Designing a nanobody against phosphopantetheine adenylyltransferase: a review of the edits

Target, phosphopantetheine adenylyltransferase (possibly one domain of it): MKTVITYGTFDMFHIGHLKLLERAKELGDRLIVAVSSDELNKVKGKKVIIPYDQRAKIVESIKFVDMVIPEDNWEQKIKDVKDNNVDIFVMGDDWEGKFDFLKEHCEVVYLSRTKNVSTTQFKNSAESIIKLLEQMVKELE
Starting binder, a nanobody: DVQLQASGGGSVQAGGSLRLSCVASQNIEDFYALGWYRQVPGSQRERVALIVRRNKFFAGSVEGRFTISRDNAKNSIYLQMNNLKPEDSAVYYCRARSSEIYWGQGTQVTVSS

The predicted pose of the binder on its target:
């Protein structure tokens, strides 16, 4: 059994996130996703629209995701890899080279994106956001 | 112990092709990651190509020119290098990974203008 891990904020979940998770799952048997906590995003100065509990719940519900853990600080990646017996660490190629320090512990791969996906992605993301927001409003009532 | 024997290096003019081979001393299905790395003097080894499960990954500098394959029956992995450029000159190493990392001996590739 080979374990894959990936990290992200997954704010306003969209098809690009989904395709990344699917491709990450294909590299192994089990996919762990670390979702950035609200505290970590605040420390980084990153504005996040959807709270952690909801972002994590959405990611946990994805067919390809086997486990969700919080990302509470930038430094936890080596510990997470060791504690979960991770075989493959995956990020999008925006991060190319940035996590190469993990190569001592597991395989590190960066996933490229297909051209022109962003246009289709914007339309799908807007529809997904609308549906998600409608559901969140219902749950708050 | 796992031994990897790399071969197929040599000299070629720019635009040419070479095929590297790496034979493992045990069943290569036991490894979850198989790949080729290269090193020029004074630099760290860089990953050129990788197989993980059914997926193949390439360094940007070689994408579209290099292919990687495996032959489980021969316990071998291959690197087909097409349209070679002088910057591809390096010592090439095969690598296999299971619970541990195993390296082959290097094979020199030299591409002249």
């Amino acid at each position: 059994m080979k374990t894959v891990i990936t990290y992200g904020t997954f704010d306003m979940f969209h098809i690009g996130h989904l395709k990344l998770l699917e491709r990450a799952k294909e590299l192994g048997d089990r996919l762990i996703v670390a979702v950035s906590s609200d505290e970590l995003n605040k420390v980084k100065g990153k504005k996040v629209i959807i709270p952690y509990d909801q972002r994590a719940k959405i990611v946990e519900s994805i067919k390809f995701v086997d486990m969700v853990i919080p990302e509470d600080n930038w430094e936890q990646k080596i510990k997470d890899v060791k504690d979960n017996n991770v075989d493959i660490f995956v990020m999008g190629d925006d991060w190319e080279g940035k996590f190469d320090f993990l190569k001592e512990h597991c395989e590190v791969v960066y996933l490229s994106r297909t051209k022109n996906v962003s246009t289709t992605q914007f339309k799908n993301s807007a529809e997904s956001i609308i549906k998600l927001l409608e559901q969140m409003v219902k749950e708050l009532e | 112990d796992v031994q990897l024997q790399a071969s197929g290096g040599g000299s070629v003019q720019a635009g040419g092709s070479l095929r590297l081979s790496c034979v493992a001393s045990q069943n290569i299905e036991d490894f979850y990651a198989l790949g080729w790395y290269r090193q020029v003097p004074g630099s760290q080894r860089e990953r050129v190509a990788l197989i993980v499960r059914r997926n193949k990954f390439f360094a940007g500098s070689v994408e579209g020119r290099f292919t990687i394959s495996r032959d489980n029956a021969k316990n071998s992995i291959y690197l087909q290098m097409n349209n070679l450029k002088p910057e591809d000159s390096a010592v090439y190493y095969c690598r296999a990974r299971s619970s541990e990392i195993y390296w082959g001996q290097g094979t020199q590739v030299t591409v002249s203008s």

The target is an enzyme of coenzyme A biosynthesis. Residues are numbered sequentially along each chain as shown. The site combines an oily patch, made by Leu27, Ile88, Val109 and Leu111, with charged residues: Glu26, Asp29, Asp87 and Glu107 are acidic, while Lys2, Arg23 and Lys103 are basic.

In the starting nanobody, Tyr32 and Ala33 of CDR1 lay against the target, Tyr32 reaching Lys2, Asp87, Ile88 and Glu107, and Ala33 touching Glu107. From CDR2, Val52, Asn55 and Phe57 covered Leu27 and its oily neighbors, and Arg53 paired with Asp29. Arg95 and Arg97 of CDR3 and Arg47 of the framework all formed salt bridges with Glu107.

Structures and outcomes alike were computed from models of the interface, not measured, so whether any of these designs binds is unknown. Each variant was compared with the template, meaning the best design so far.

1. F57Y in CDR2 and R97F in CDR3 were made together, and the modelled interaction got much weaker. In the template, Phe57 sat against Leu27, Val109 and Leu111 of the target, while Arg97 touched Cys106 and paired with Glu107. The variant gave no pose that could be trusted, so its new contacts are unknown. Losing a positive charge opposite Glu107 probably hurt, though the two edits cannot be separated. The starting design remained the template.

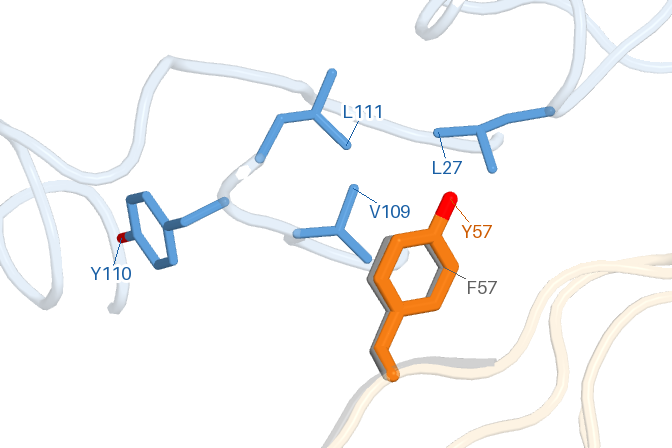
Close-up of F57Y, laid onto the earlier pose, with the old side chain in gray, the new one in orange and target residues Leu27, Val109, Tyr110 and Leu111 in blue. Dashes in these pictures mark polar contacts in a single prediction; the discussion ignores those that don't recur across predictions.

2. S99N and E100P, neighbors in CDR3, came next, and the modelled interaction got stronger. Ser99 and Glu100 had made no steady contact with the target. Asn99 formed a hydrogen bond with the target's Asp87, while Pro100 still touched nothing steadily. Elsewhere, the binder's Tyr32 gained a hydrogen bond to the backbone of Leu27. Asparagine's larger polar side chain may explain the new bond, but the share owed to proline is unknown. Both edits entered the template.

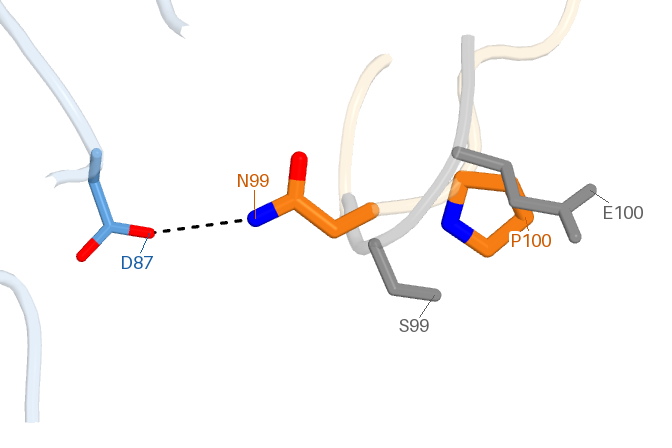
Close-up of S99N and E100P with the target's Asp87.

3. A33S in CDR1 was combined with R95E and N99G in CDR3, and the modelled interaction became much weaker. Ala33 had rested on the target's Glu107, Arg95 had formed a salt bridge with that same residue, and Asn99 had bonded to Asp87. No dependable placement came out of the model. R95E would set a negative charge near the negative Glu107, a likely source of repulsion, although the other two edits may also have contributed. The template did not change.

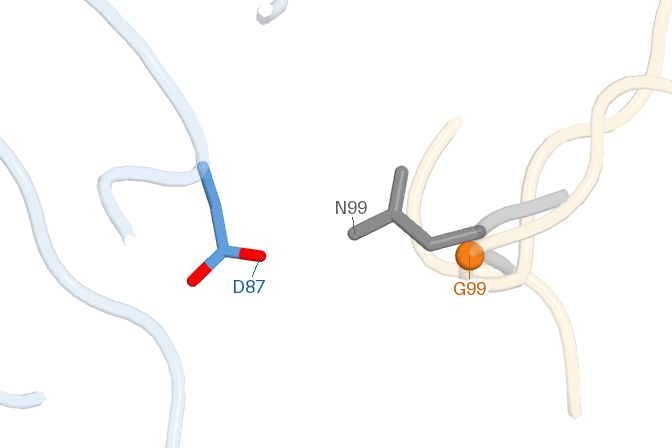
Close-up of N99G, laid onto the earlier pose, with the target's Asp87.

4. L50I and R53S, both in CDR2, left the modelled interaction much weaker. Leu50 made only marginal contact with Glu107 and Val109. Arg53 did more, lying against Gly28 and forming a salt bridge with Asp29. Serine is short and uncharged, so it could not replace that salt bridge, which may account for much of the loss. The variant's pose was too uncertain to show what L50I did, and neither edit was kept.

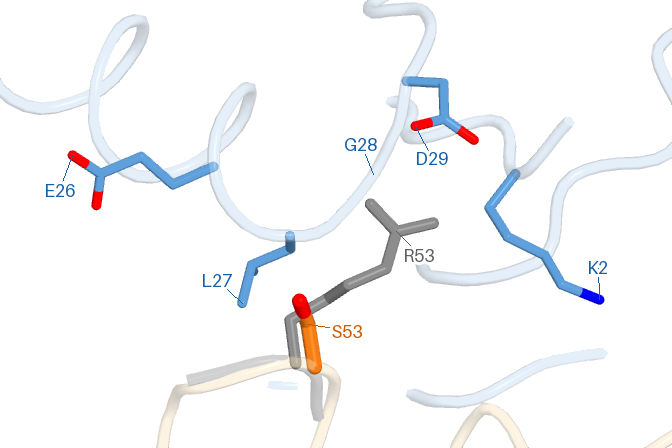
Close-up of R53S, laid onto the earlier pose, with Lys2, Glu26, Leu27, Gly28 and Asp29 of the target.

5. With Y32G in CDR1 and R97Y in CDR3, the modelled interaction got much weaker. Tyr32 had covered Lys2, Asp87 and Ile88 and bonded to the backbone of Leu27. Arg97 had bonded to the backbone of His105, touched Cys106 and paired with Glu107. Glycine has no side chain with which to cover anything, and tyrosine lacks arginine's charge, so both edits plausibly cost something. The model could not place the variant reliably, and the template stood.

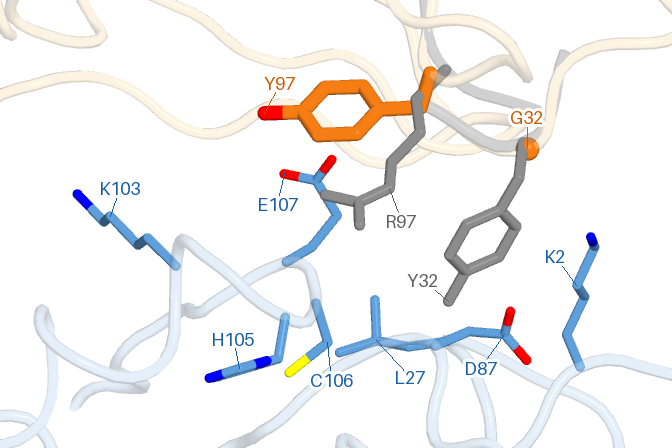
Close-up of R97Y and Y32G, laid onto the earlier pose, with Lys2, Leu27, Asp87, Lys103, His105, Cys106 and Glu107 of the target.

6. V52I and N55H, both in CDR2, made the modelled interaction stronger. Ile52 kept valine's contacts with Leu27 and Ile88. Residue 55 changed more: Asn55 had touched only Leu27, whereas His55 also reached Glu26 and formed a hydrogen bond with it. Tyr32 gained contact with Glu107 but lost its bond to the backbone of Leu27. The larger side chain at 55 probably helped by covering more of the target, though V52I may have contributed. Both edits were carried forward.

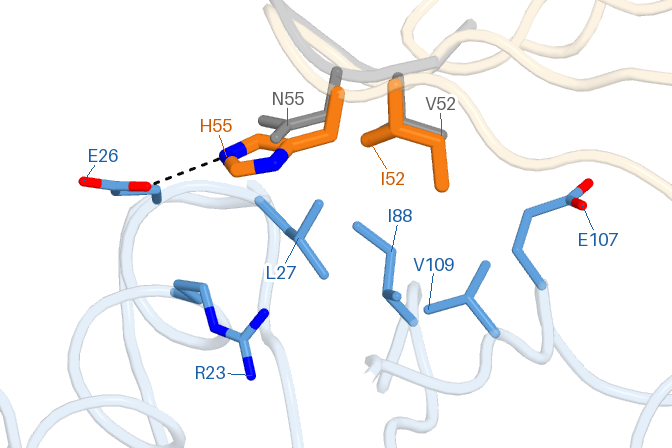
Close-up of V52I and N55H with Arg23, Glu26, Leu27, Ile88, Glu107 and Val109 of the target.

7. I28L and Y32F in CDR1, together with H55Y in CDR2, again made the modelled interaction stronger. Residue 28 touched nothing steadily before or after. Phe32 kept all of tyrosine's packing, on Lys2, Asp87, Ile88 and Glu107, so the ring appears to matter more here than the hydroxyl. Tyr55 held the hydrogen bond to Glu26 and the contact with Leu27, and added contact with Arg23. That wider reach is a plausible source of the gain, but the edits were not tested apart. All three joined the template.

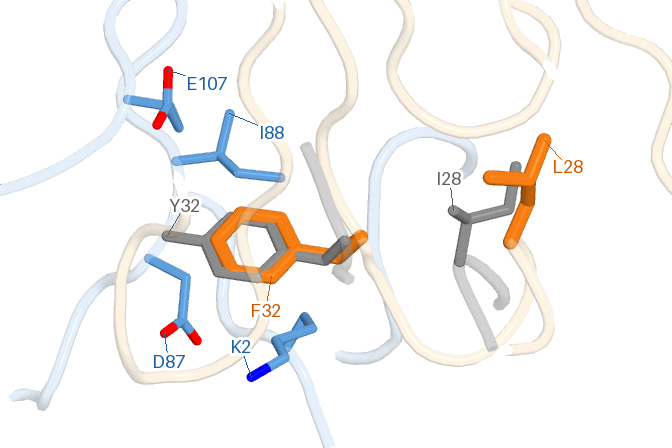
Close-up of Y32F and I28L with Lys2, Asp87, Ile88 and Glu107 of the target.

8. A33W in CDR1, Y55L in CDR2 and R95W in CDR3 were tried together, and the modelled interaction became much weaker. The template's Tyr55 touched Arg23, Glu26 and Leu27 and bonded to Glu26; leucine cannot form that bond. Tryptophan at 95 likewise lacks the charge that paired with Glu107, and at 33 it is far bulkier than alanine. Any of these could have done the damage, and the model offered no firm pose to decide between them. The template was retained.

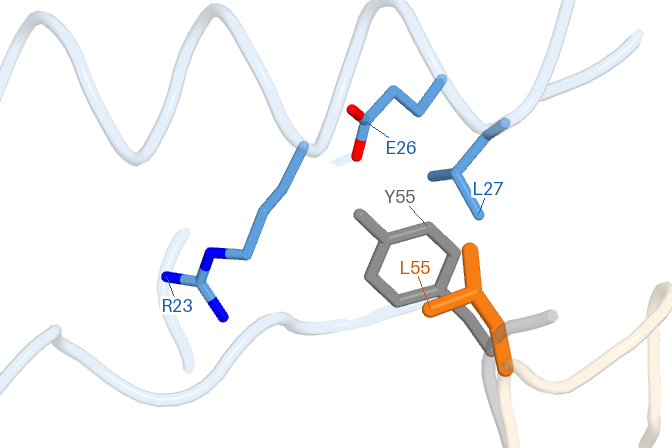
Close-up of Y55L, laid onto the earlier pose, with Arg23, Glu26 and Leu27 of the target.

9. F32Y and A33M in CDR1 were joined by L50H in CDR2, and the modelled interaction got much weaker. F32Y restored a side chain that an earlier template had carried, so it seems an unlikely sole cause. Ala33 was a small residue resting on Glu107, and Leu50 only grazed Glu107 and Val109. Methionine's extra bulk at 33 may have disturbed the fit, but the pose was not reliable enough to confirm this. None of the edits was adopted.

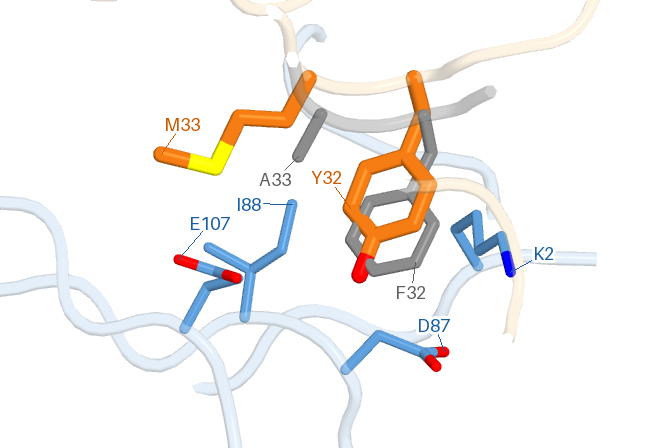
Close-up of F32Y and A33M with Lys2, Asp87, Ile88 and Glu107 of the target.

10. I52V and Y55W, both in CDR2, made the modelled interaction much weaker. This variant did have a readable pose. Trp55 kept every contact of Tyr55, including the hydrogen bond to Glu26. Val52 still touched Leu27 but no longer Ile88, perhaps because it is smaller. Arg53 lost its bond to the backbone of Gly28, while Arg97 gained contact with Cys106. These modest changes do not fully explain so large a drop. The template kept Ile52 and Tyr55.

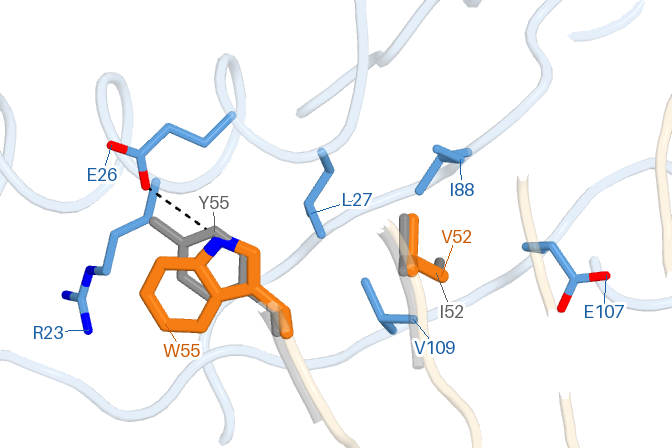
Close-up of Y55W and I52V with Arg23, Glu26, Leu27, Ile88, Glu107 and Val109 of the target.

11. R53K and K56A in CDR2, with S98D in CDR3, left the modelled interaction much weaker. Lys53 preserved the salt bridge with Asp29 but lost arginine's packing on Leu27 and Gly28 and its bond to the backbone of Gly28. Residue 56 had no steady contact in either design. Asp98 gained a salt bridge with the target's Lys2, yet Tyr55 lost touch with Arg23. Lysine's positive charge apparently did not make up for arginine's broader contacts. The template was unchanged.

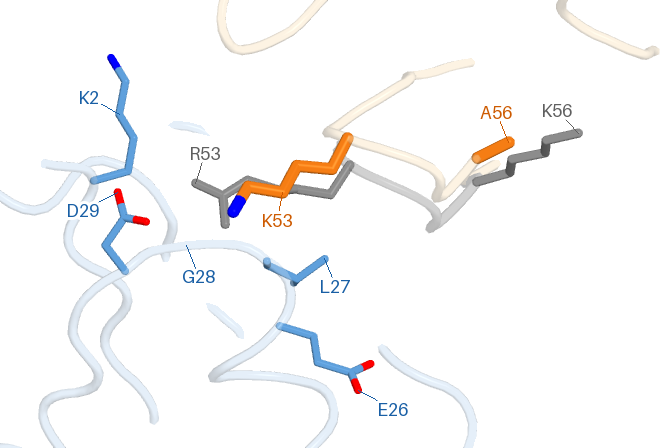
Close-up of R53K and K56A with Lys2, Glu26, Leu27, Gly28 and Asp29 of the target.

12. A33I in CDR1 and L50K in CDR2 gave a much weaker modelled interaction. Ile33 still touched Glu107. Lys50 looked productive by itself, forming a salt bridge with Glu107 and a hydrogen bond to the backbone of Val108. But Arg47 lost its own salt bridge with Glu107, and Phe32 lost contact with that residue. The new lysine may have competed for a glutamate already in use. Neither edit went forward.

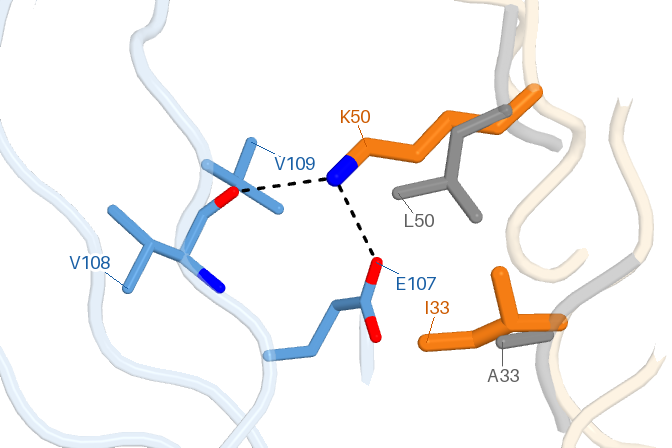
Close-up of L50K and A33I with Glu107, Val108 and Val109 of the target.

13. A33S in CDR1 and S98L in CDR3 were paired, and the modelled interaction got much weaker. Ser33 kept alanine's contact with Glu107 and added a hydrogen bond to it. Ser98 had only brushed Lys2, and Leu98 made no steady contact. On contacts alone this looks close to an even trade, so the size of the loss is unexplained. The template kept Ala33 and Ser98.

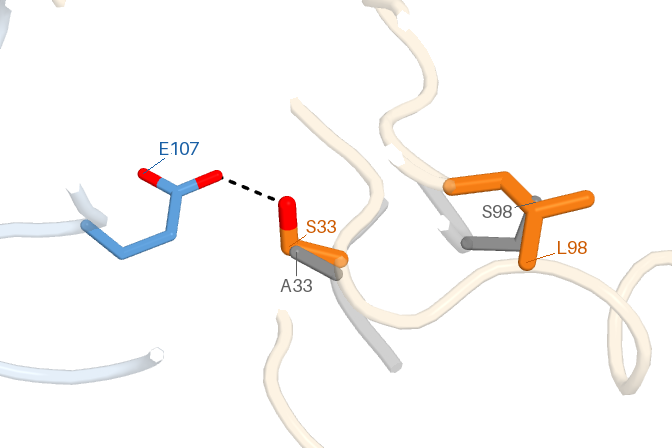
Close-up of A33S and S98L with the target's Glu107.

14. D30R in CDR1, R53K in CDR2 and S98D in CDR3 made the modelled interaction much weaker. Arg30, like Asp30, touched nothing steadily, and Asp98 made the same marginal contact with Lys2 as serine. Lys53 kept the salt bridge with Asp29, the bond to the backbone of Gly28 and the packing on Leu27, losing only its contact with Gly28. Tyr55 lost Arg23, while Arg97 gained Cys106 and Asn99 gained a bond to Asp87. The contacts do not account for the result, and the template held.

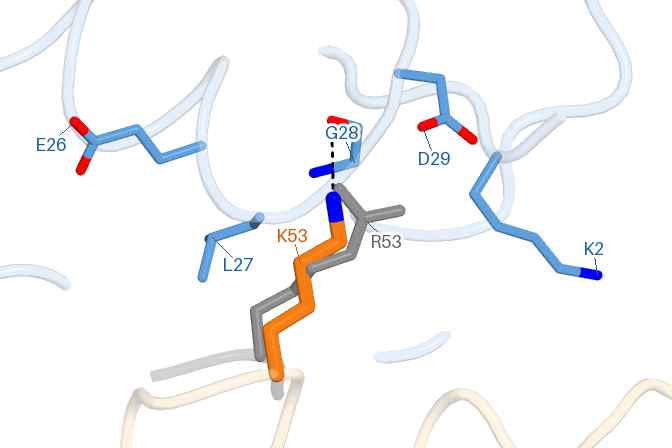
Close-up of R53K with Lys2, Glu26, Leu27, Gly28 and Asp29 of the target.

15. L50D in CDR2 and R95K in CDR3 were made together, and the modelled interaction got much weaker. Leu50 lay at the edge of Glu107 and Val109, and Arg95 formed a salt bridge with Glu107. R95K keeps the positive charge, whereas L50D brings a negative one close to a glutamate, so repulsion from Asp50 is a reasonable suspicion. With no trustworthy pose, it remains only that. The template stayed in place.

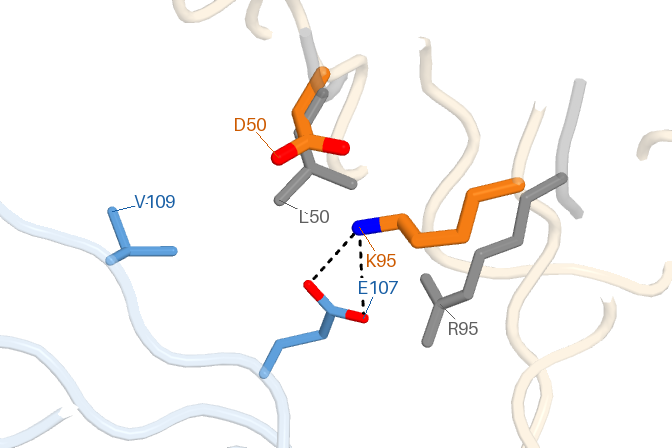
Close-up of R95K and L50D with Glu107 and Val109 of the target.

16. F32D in CDR1 and R53H in CDR2 left the modelled interaction much weaker. Phe32 had packed on Lys2, Asp87, Ile88 and Glu107; aspartate gives up the aromatic ring and adds a negative charge near two acidic residues. Arg53 had combined a salt bridge to Asp29 with contacts to Leu27 and Gly28, which the smaller histidine would struggle to match. The variant's placement was unreliable, so the two losses cannot be weighed. Phe32 and Arg53 were retained.

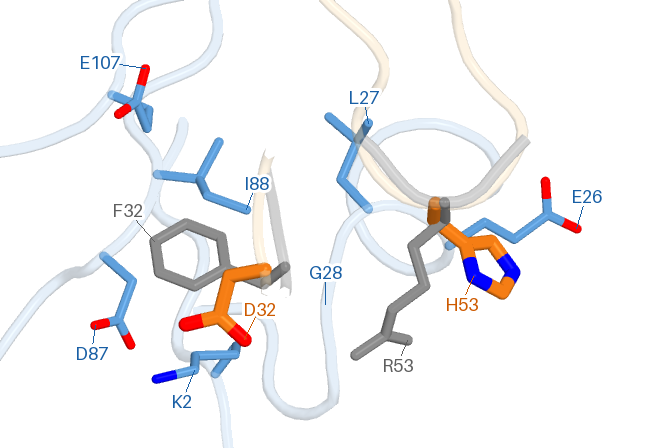
Close-up of R53H and F32D, laid onto the earlier pose, with Lys2, Glu26, Leu27, Gly28, Asp87, Ile88 and Glu107 of the target.

17. R97F and N99Q, both in CDR3, made the modelled interaction much weaker. Arg97 had touched Glu107 and formed a salt bridge with it, and Asn99 had bonded to Lys2. Phenylalanine cannot supply the lost charge. Glutamine keeps the polar group on a longer side chain, but the model gave no secure pose to show where it went. Neither edit was accepted.

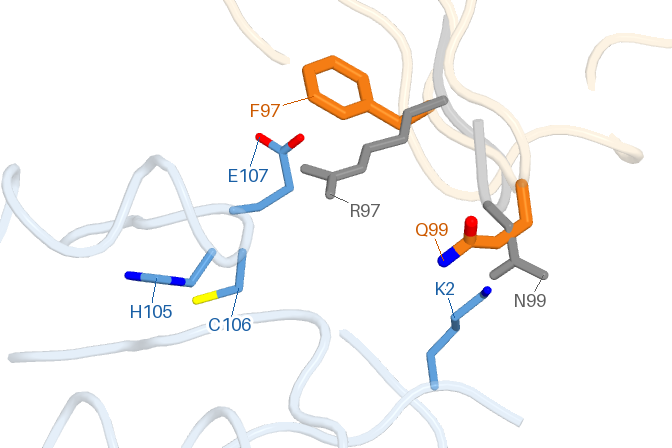
Close-up of R97F and N99Q, laid onto the earlier pose, with Lys2, His105, Cys106 and Glu107 of the target.

The best design was therefore the template set by variant 7. It differed from the start by I28L, Y32F, V52I, N55Y, S99N and E100P, and its modelled interaction was much stronger than the starting design's, with a confidently predicted interface.

Final binder: DVQLQASGGGSVQAGGSLRLSCVASQNLEDFFALGWYRQVPGSQRERVALIIRRYKFFAGSVEGRFTISRDNAKNSIYLQMNNLKPEDSAVYYCRARSNPIYWGQGTQVTVSS

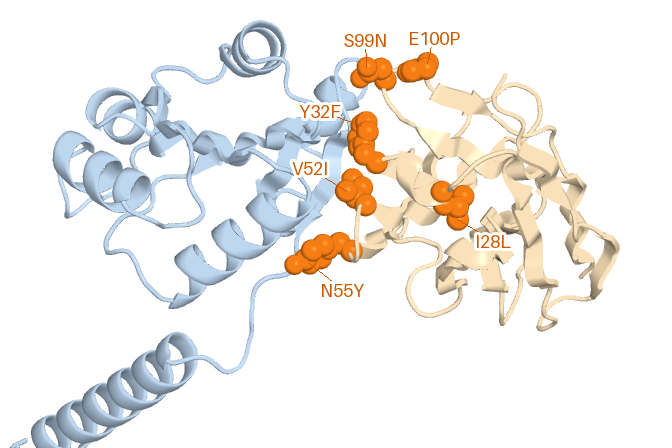
The whole final complex, with the target in pale blue, the binder in pale orange and the side chains that differ from the start as orange spheres.

What the predictions favor is a binder that covers the oily patch and answers the acidic residues around it. At 32, an aromatic ring suited the surface around Ile88; glycine and aspartate appeared only in much weaker variants. At 52, isoleucine reached Leu27 and Ile88. At 55, tyrosine covered Arg23 and Leu27 while bonding to Glu26. Phe57 sat on Leu27, Val109 and Leu111, and its one replacement, tyrosine, came in a losing pair.

Arginine was favored at 53, 95 and 97. Arg53 answers Asp29 and also packs beside it; serine, histidine and lysine all appeared in much weaker variants, though lysine was always accompanied by S98D. Arg95 and Arg97 answer Glu107, as does Arg47, which was never edited. In the final model, Arg54 also pairs with Glu26. At 99, asparagine offered a polar contact with Asp87 or Lys2, depending on the model.

The predictions advise against crowding or altering Ala33, replacing Leu50, removing the CDR3 arginines, or placing negative charge near Glu107. New contacts are not enough either: Lys50 and Ser33 both gained bonds in variants that were much weaker. Since every variant carried more than one edit, these preferences are patterns rather than proofs, and testing single edits would be the most useful next step.